Biochemist: Which surface does the nanobody cover on our target, a glutaredoxin domain-containing protein from Bacillaceae?

The target sequence is: MRHRNVEVFISDNCKQSEQVMDQLDKWNISYSVKNITNSPAVLKEMQAHSVYSTPLVLVNGEKVHGFQKNKLQQMLGLINRMHSSRTQFSY

The starting nanobody is: EVQLVESGGGLVQPGGSLTLSCAASGFSLRLYLAAWYRQAPGKKRELVAGISRRGGTSYMDSVKGRFTISRDNAKNSVYLQMNSLRAEDTAVYYCATSKTSLTFTPGVWGQGTLVTVSS

Modelled complex:
Amino acid sequence: MRHRNVEVFISDNCKQSEQVMDQLDKWNISYSVKNITNSPAVLKEMQAHSVYSTPLVLVNGEKVHGFQKNKLQQMLGLINRMHSSRTQFSY
Amino acid sequence: EVQLVESGGGLVQPGGSLTLSCAASGFSLRLYLAAWYRQAPGKKRELVAGISRRGGTSYMDSVKGRFTISRDNAKNSVYLQMNSLRAEDTAVYYCATSKTSLTFTPGVWGQGTLVTVSS
């Protein structure tokens, strides 16, 4: 994919939300952040996708519920494996 | 209710220093890119400094070497240390978080704190 629209629904104190964001950051993928914590309108927006817990990732409108690294990698077109153990300190 | 609240503004002489603080409530600031903006009278609001989730920083050219942005996620706060202040730094300073991860797109804004640099 040459262009990606990535949206991430997150909440405070959600380990999988942080795992999703950390992984997207490692892959250098731009995304918008939508936090449901104390935000009823954002919660309703997430629930309109029939998803009731964070994280929810939308990749060009296709949903991924939870932290599913391999599915995200495929949907983002990341064919090559990212990093070896020798490069994980670059951030 | 989600809020950003700035503090630490005031009147200072040229060459002086101030530290601005921005406290977040209702959400965890560590999940976001954060930035300081400023708006002088009759001018557009401009990006002054930004800080990533991992602590990487960026600055507008006119403040490089004089201002330092930092974050303390345990205190849910972002700071702007301003040194060697000049008259042109007079502005209302705003804290903001980004709606996006790699570039700064303002989402939540504070109400601002006034900095006046005058003899």
């Amino acid at each position: 994919m040459r262009h990606r629209n990535v949206e991430v629904f997150i909440s405070d104190n959600c380990k999988q939300s942080e795992q999703v964001m950390d992984q997207l950051d490692k892959w250098n993928i731009s995304y918008s952040v939508k936090n449901i914590t104390n935000s009823p309108a954002v919660l309703k927006e997430m629930q309109a996708h029939s998803v009731y817990s964070t994280p929810l990732v939308l990749v060009n409108g296709e949903k991924v519920h939870g932290f599913q690294k391999n599915k995200l990698q495929q949907m983002l077109g990341l064919i090559n494996r990212m990093h070896s153990s020798r490069t994980q300190f670059s951030y | 209710e989600v809020q950003l609240v700035e503090s630490g503004g005031g009147l200072v002489q040229p060459g002086g220093s101030l530290t601005l603080s921005c406290a977040a409530s209702g959400f965890s600031l560590r999940l976001y890119l954060a930035a300081w903006y400023r708006q002088a009278p009759g001018k557009k609001r401009e990006l002054v400094a930004g800080i990533s989730r991992r602590g990487g920083t960026s600055y507008m050219d006119s403040v490089k070497g004089r201002f330092t942005i930092s974050r303390d996620n345990a205190k849910n706060s972002v700071y702007l240390q301003m040194n060697s202040l000049r008259a042109e730094d007079t502005a209302v300073y705003y804290c903001a978080t980004s709606k996006t991860s790699l570039t700064f797109t303002p989402g939540v804004w504070g109400q601002g704190t006034l900095v006046t640099v005058s003899s």

Structural biologist: It covers a strand, an acidic helix and nearby loops. Structures and outcomes alike are computed rather than measured, with each effect drawn from comparing predicted interfaces. Numbering is sequential along each chain.

The binder's CDR3 pairs its backbone with target Y31 and V33. In CDR1, L31 rests against target I10, D12, E18 and M21, while Y32 contacts target V33 and hydrogen-bonds to N35. Binder R30 forms a salt bridge with target E18, as does R53 in CDR2 with target D22 and D25.

Biochemist: Take R54G with K99H. Binder R54 has no lasting contact, and K99 in CDR3 pairs backbones with target V33. Is the target held more firmly?

Structural biologist: No, less firmly in the prediction, so the start remains the incumbent, our best so far. H99 keeps the backbone bond and G54 touches nothing steadily, so the contacts don't explain the loss.

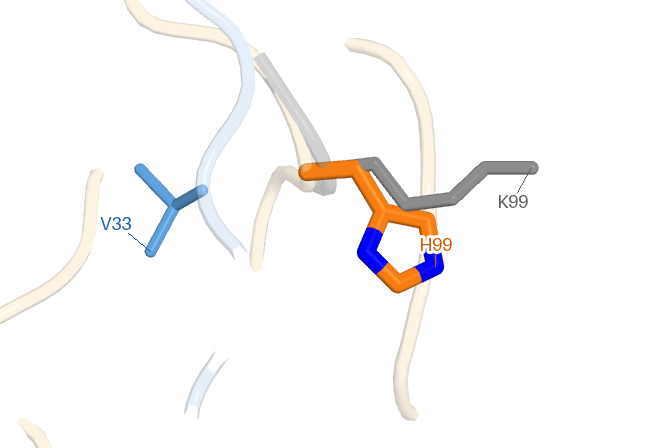
Binder K99H beside target V33, with the old side chain gray, the new one orange and the target blue. The close-ups each come from a single predicted structure, whose polar contacts are dashed; the text follows the consensus of the predictions, so the two can differ.

Biochemist: In CDR1, G26's backbone bonds to target N38, and F27 grazes target D12 and N35. Which binds more tightly, the G26A, F27M candidate or the incumbent?

Structural biologist: The candidate is predicted to, and both mutations carry forward. Yet A26 only brushes target N38, M27 has no steady partner, and binder S28 loses its backbone bond to target D12. These contacts leave the gain unexplained.

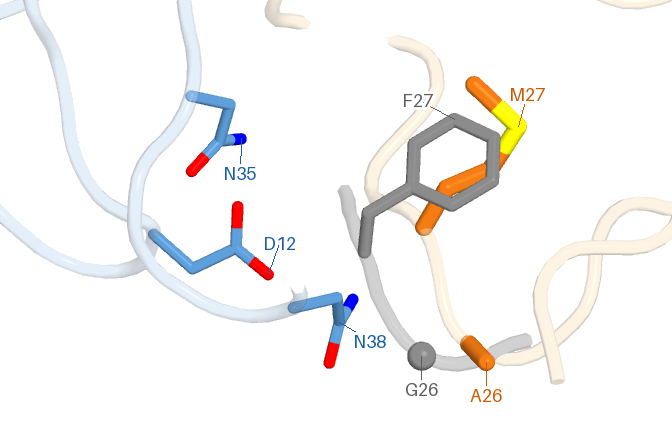
Binder G26A and F27M with target D12, N35 and N38.

Biochemist: Can S52D with S101V out-bind this incumbent? S52 in CDR2 has no stable contact. S101 in CDR3 lies against target Y31, pairing backbones with it, and its hydroxyl now bonds to the backbone of target I29 and Y31.

Structural biologist: No, it is predicted to fall far short. The binder shifts, and D52 touches and hydrogen-bonds to target T87. V101 keeps the backbone pairing but has no hydroxyl, a plausible cost, though either mutation could contribute.

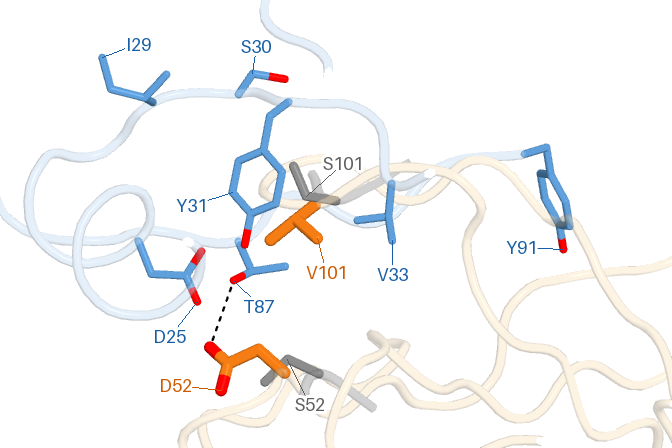
Binder S52D and S101V with target I29, Y31 and T87.

Biochemist: Suppose S101V, at that same contact with target Y31, comes with G56S, at a CDR2 position with no steady partner. Is the grip firmer?

Structural biologist: No, the modelled grip is far weaker. S56 finds no partner either. V101 adds a backbone bond to target S30, which apparently cannot make up for the hydroxyl's bonds.

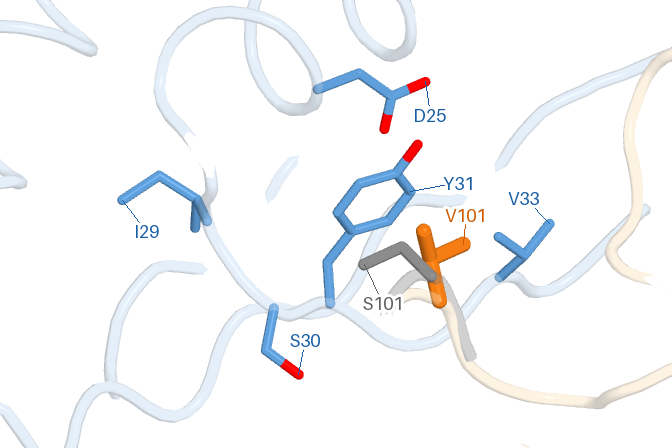
Binder S101V with target I29, S30 and Y31.

Biochemist: Next to S101 and its bonds to the target backbone, binder L102 leans on target N28, I29 and S30. Which binds more tightly, S101V with L102D or the incumbent?

Structural biologist: The incumbent, by a wide predicted margin. The candidate cannot be placed reliably, so there are no new contacts to interpret. Losing the hydroxyl and the leucine's packing together may unseat CDR3.

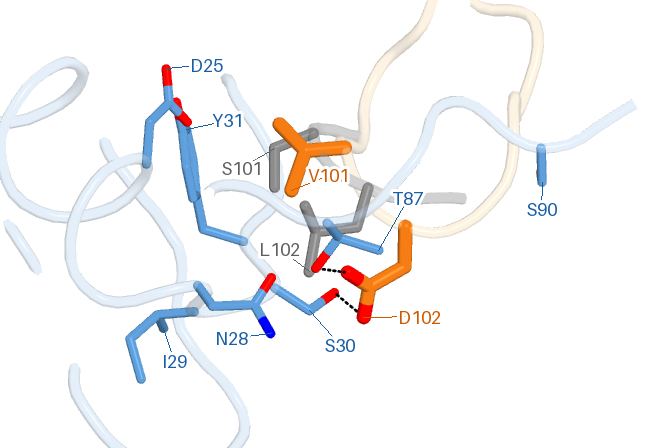
Binder S101V and L102D with target N28, I29, S30 and Y31.

Biochemist: Can S28T with L102F beat the incumbent? Binder S28 just grazes target D12, and L102 spans target N28 to S30.

Structural biologist: No, they tie in the prediction, and the incumbent stays. T28 still grazes target D12, F102 rests only on target S30, and binder S101 loses its bond to target I29. That bond and the leucine's broader packing may be dispensable.

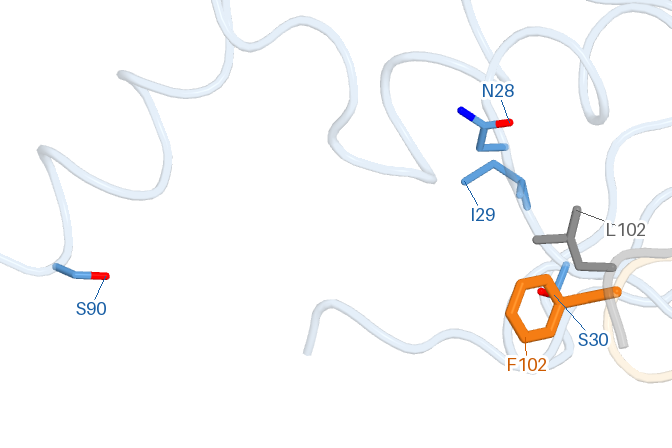
Binder L102F with target N28, I29 and S30.

Biochemist: I'm curious about K99D with L102R, which alter charge at the pairing with target V33 and at the leucine's loop contact. Is the hold firmer?

Structural biologist: No, it is computed to be about as firm, so neither is kept. D99 retains the backbone bond, which may be why charge reversal is tolerated. R102 touches and hydrogen-bonds to target N28 and S30. Binder R30 gains packing against target E18, while S101 loses its bond to target I29.

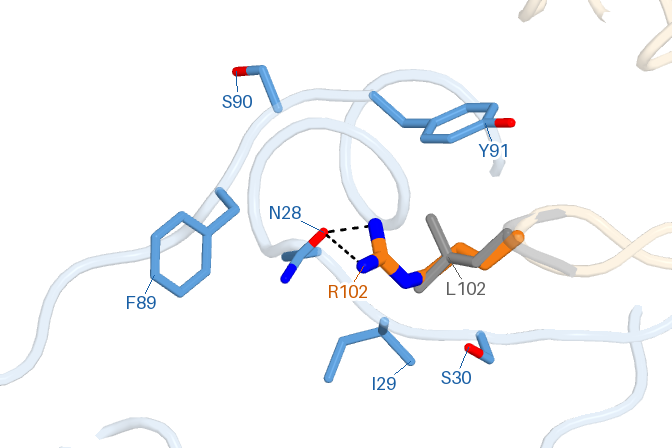
Binder L102R with target N28, I29 and S30.

Biochemist: Compare K99Y plus S101Y with the incumbent. These replace the residues paired with target V33 and Y31. Which binds more tightly?

Structural biologist: The incumbent is predicted to, by far. Both backbone pairings survive in a shifted pose. Y99 contacts target V33, and Y101 lies against target M21, Y31 and V33, with a backbone bond to S30. Binder R53 also bonds to target M21's backbone. Despite the added contacts, I suspect a ring cannot fit where serine's small hydroxyl reaches the target backbone.

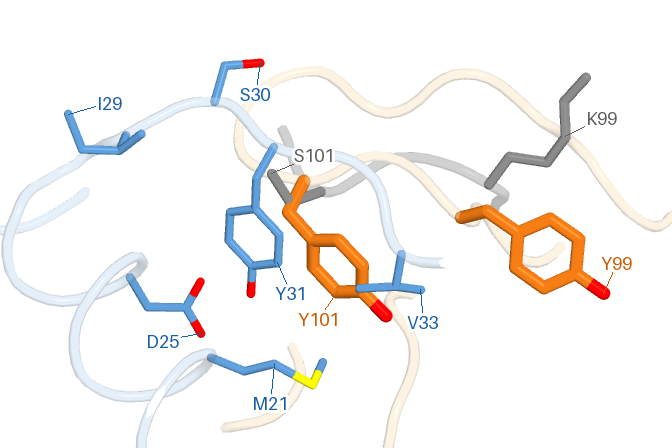
Binder K99Y and S101Y with target M21, S30, Y31 and V33.

Biochemist: Can G56A with L102M out-bind the incumbent? Binder G56 has no regular partner, and L102 covers target N28, I29 and S30.

Structural biologist: No, the prediction is a tie, and the incumbent stands. A56 adds no contact, M102 keeps target N28 and S30, and binder S101 loses its bond to target I29. Flexible, nonpolar methionine seems an adequate substitute for leucine.

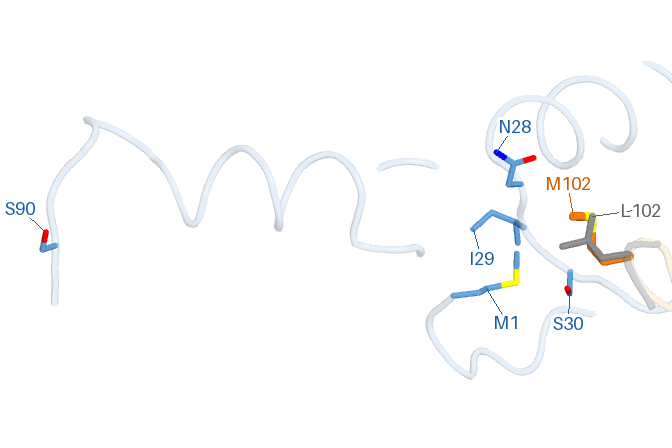
Binder L102M with target N28, I29 and S30.

Biochemist: Does K99H with L102R, again at the contacts with target V33 and the N28 to S30 loop, hold the target more firmly?

Structural biologist: No, less firmly as modelled. H99 keeps its backbone bond, R102 bonds to target N28 and S30, and S101's bond to target I29 goes. This differs from the tied K99D, L102R candidate only at binder position 99, so histidine looks poorer than aspartate there, although its own contacts don't show why.

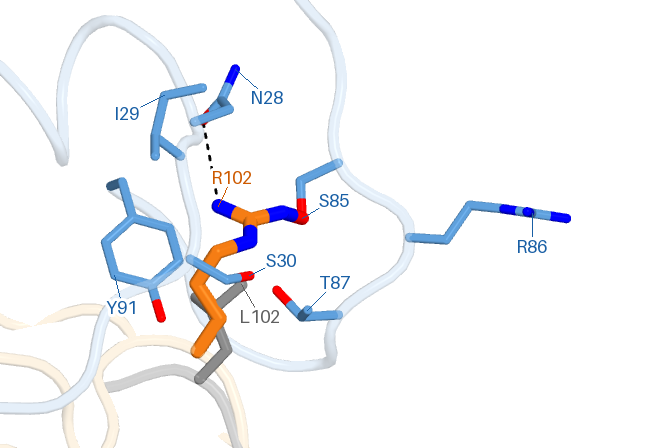
Binder L102R with target N28, I29 and S30.

Biochemist: In the incumbent's CDR2, R54 brushes target K26 and G56 has no lasting contact. Which binds more tightly, R54E with G56I or the incumbent?

Structural biologist: The incumbent, according to the prediction. The binder shifts, I56 finds no partner, and E54 sits near target D25. Repulsion from this acidic helix is a likely cause, though the isoleucine may also matter.

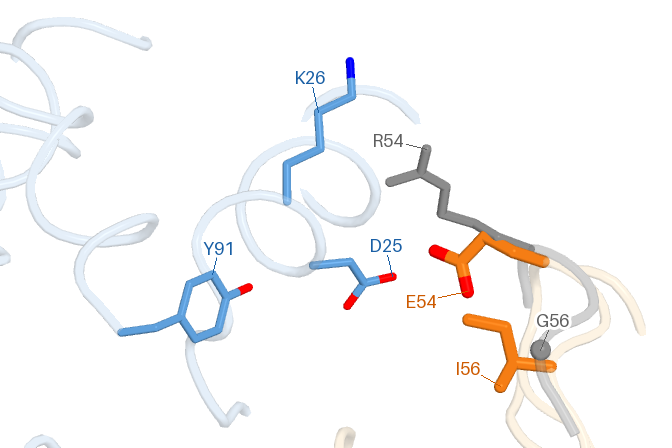
Binder R54E and G56I with target D25, K26 and Y91.

Biochemist: Can S28Y with L102S out-bind the incumbent? Binder S28 scarcely reaches target D12, while L102 lies along target N28 to S30.

Structural biologist: Yes, it is predicted to, and it becomes the incumbent. The pose moves, Y28 settles against target D12 and N13, and S102 hydrogen-bonds to target S30, while S101 gives up its bond to target I29. The ring may supply reach that serine lacks, and a small polar residue may suit position 102, but their shares can't be separated.

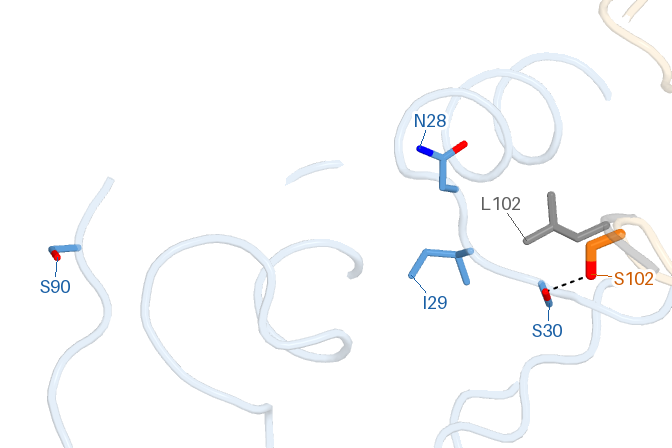
Binder L102S with target N28, I29 and S30.

Biochemist: Y28I with K99N replaces that ring on target D12 and N13, and the lysine paired with target V33. Is the target bound more firmly?

Structural biologist: No, predicted binding weakens. I28 touches target D12 but not N13, and binder T100 loses its packing against target S32. N99 preserves the backbone bond, so the reduced packing may be responsible.

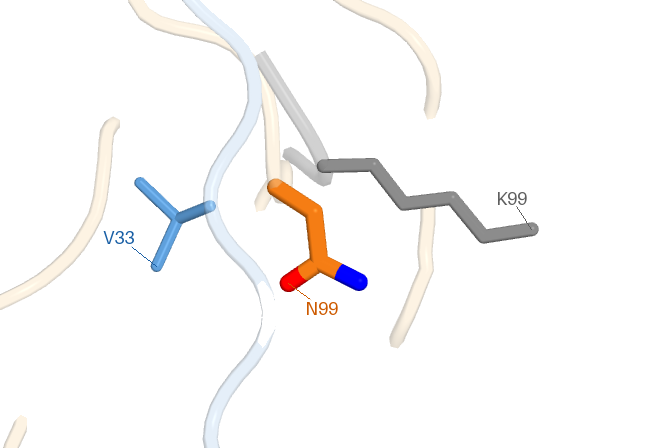
Binder K99N beside target V33.

Biochemist: Binder T100 rests on target S32, and S101 still bonds to target Y31 through both backbone and hydroxyl. Which is tighter, T100S with S101V or the incumbent?

Structural biologist: The incumbent, by a large computed margin, and the candidate has no dependable pose. Every candidate replacing S101 has fared far worse. Each carries a second mutation, but together they suggest the serine's bond to target Y31 matters.

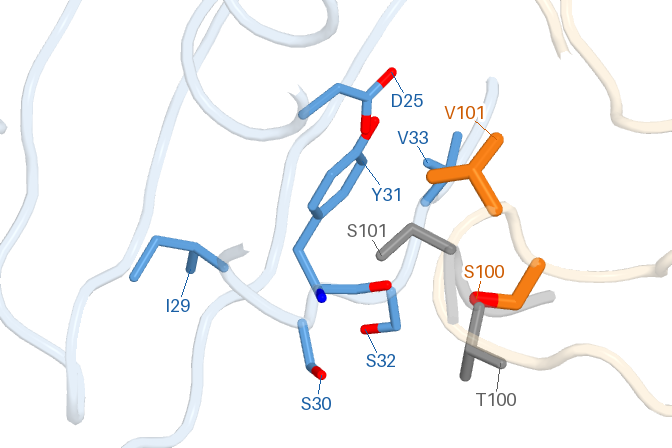
Binder T100S and S101V with target Y31, S32 and V33.

Biochemist: Can R30Y with R54T beat the incumbent? Binder R30 has its salt bridge with target E18, and R54 now lies against target D25.

Structural biologist: No, its predicted binding is far weaker. Y30 touches and hydrogen-bonds to target E18, T54 hardly reaches target D25, and binder L31 loses contact with E18. Removing two positive charges facing an acidic helix probably costs more than a neutral hydrogen bond returns.

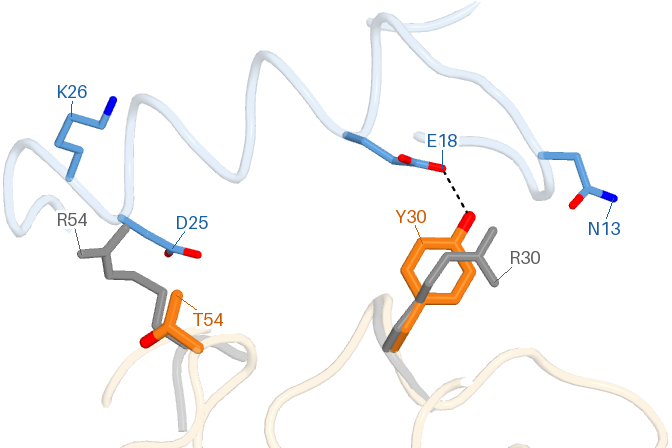
Binder R30Y and R54T with target E18 and D25.

Biochemist: What about L33P with K99N? L33 in CDR1 has no steady contact, and K99 pairs with target V33. Is the hold firmer?

Structural biologist: Yes, firmer in the prediction, and both mutations are kept. P33 has no steady contact either and N99 keeps the same backbone bond, so the contacts offer no explanation. Proline might restrain CDR1 helpfully, but that is conjecture, and K99N also appears in a losing candidate.

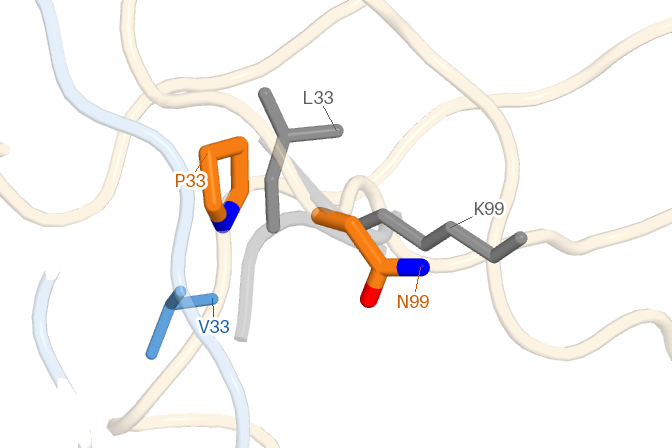
Binder L33P and K99N with target V33.

Biochemist: Which design comes out best overall?

Structural biologist: This one, carrying G26A, F27M, S28Y, L33P, K99N and L102S. It is predicted to bind far better than the start, with a confidently modelled interface.

Its sequence is: EVQLVESGGGLVQPGGSLTLSCAASAMYLRLYPAAWYRQAPGKKRELVAGISRRGGTSYMDSVKGRFTISRDNAKNSVYLQMNSLRAEDTAVYYCATSNTSSTFTPGVWGQGTLVTVSS

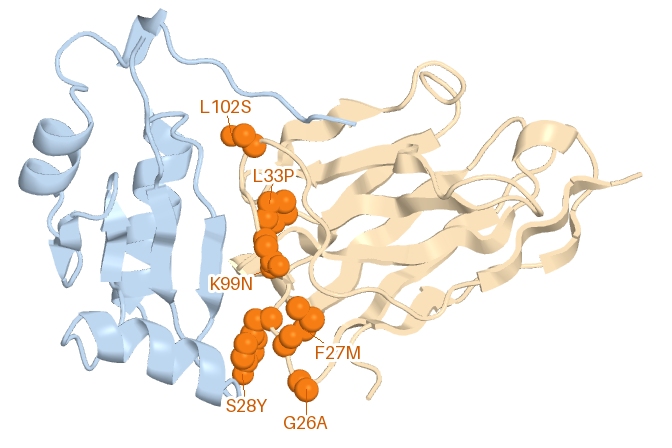
The whole final complex, with the target pale blue, the binder pale orange and side chains that differ from the start as orange spheres.

Biochemist: So what does this target want from a binder?

Structural biologist: The predictions favor a CDR3 that pairs backbones with target Y31 and V33, with T100 against target S32 and a small hydroxyl, serine's, at binder position 101. Position 99 works mainly through its backbone, and is asparagine in the best design. Position 102 tolerates varied side chains, including a serine bonded to target S30.

They also favor arginines at binder positions 30, 53 and 54, facing target E18, D22 and D25. In CDR1, the best design has an aromatic Y28 against target D12 and N13, a nonpolar L31 against target I10 and M21, and Y32 bonded to target N35. Binder L31, Y32 and R53 are never varied, so their case rests on contacts alone.

With the caution that mutations come in pairs, the predictions argue against valine or tyrosine at binder position 101, histidine at 99, an acid at 54, and stripping positive charge from the side that meets the acidic helix.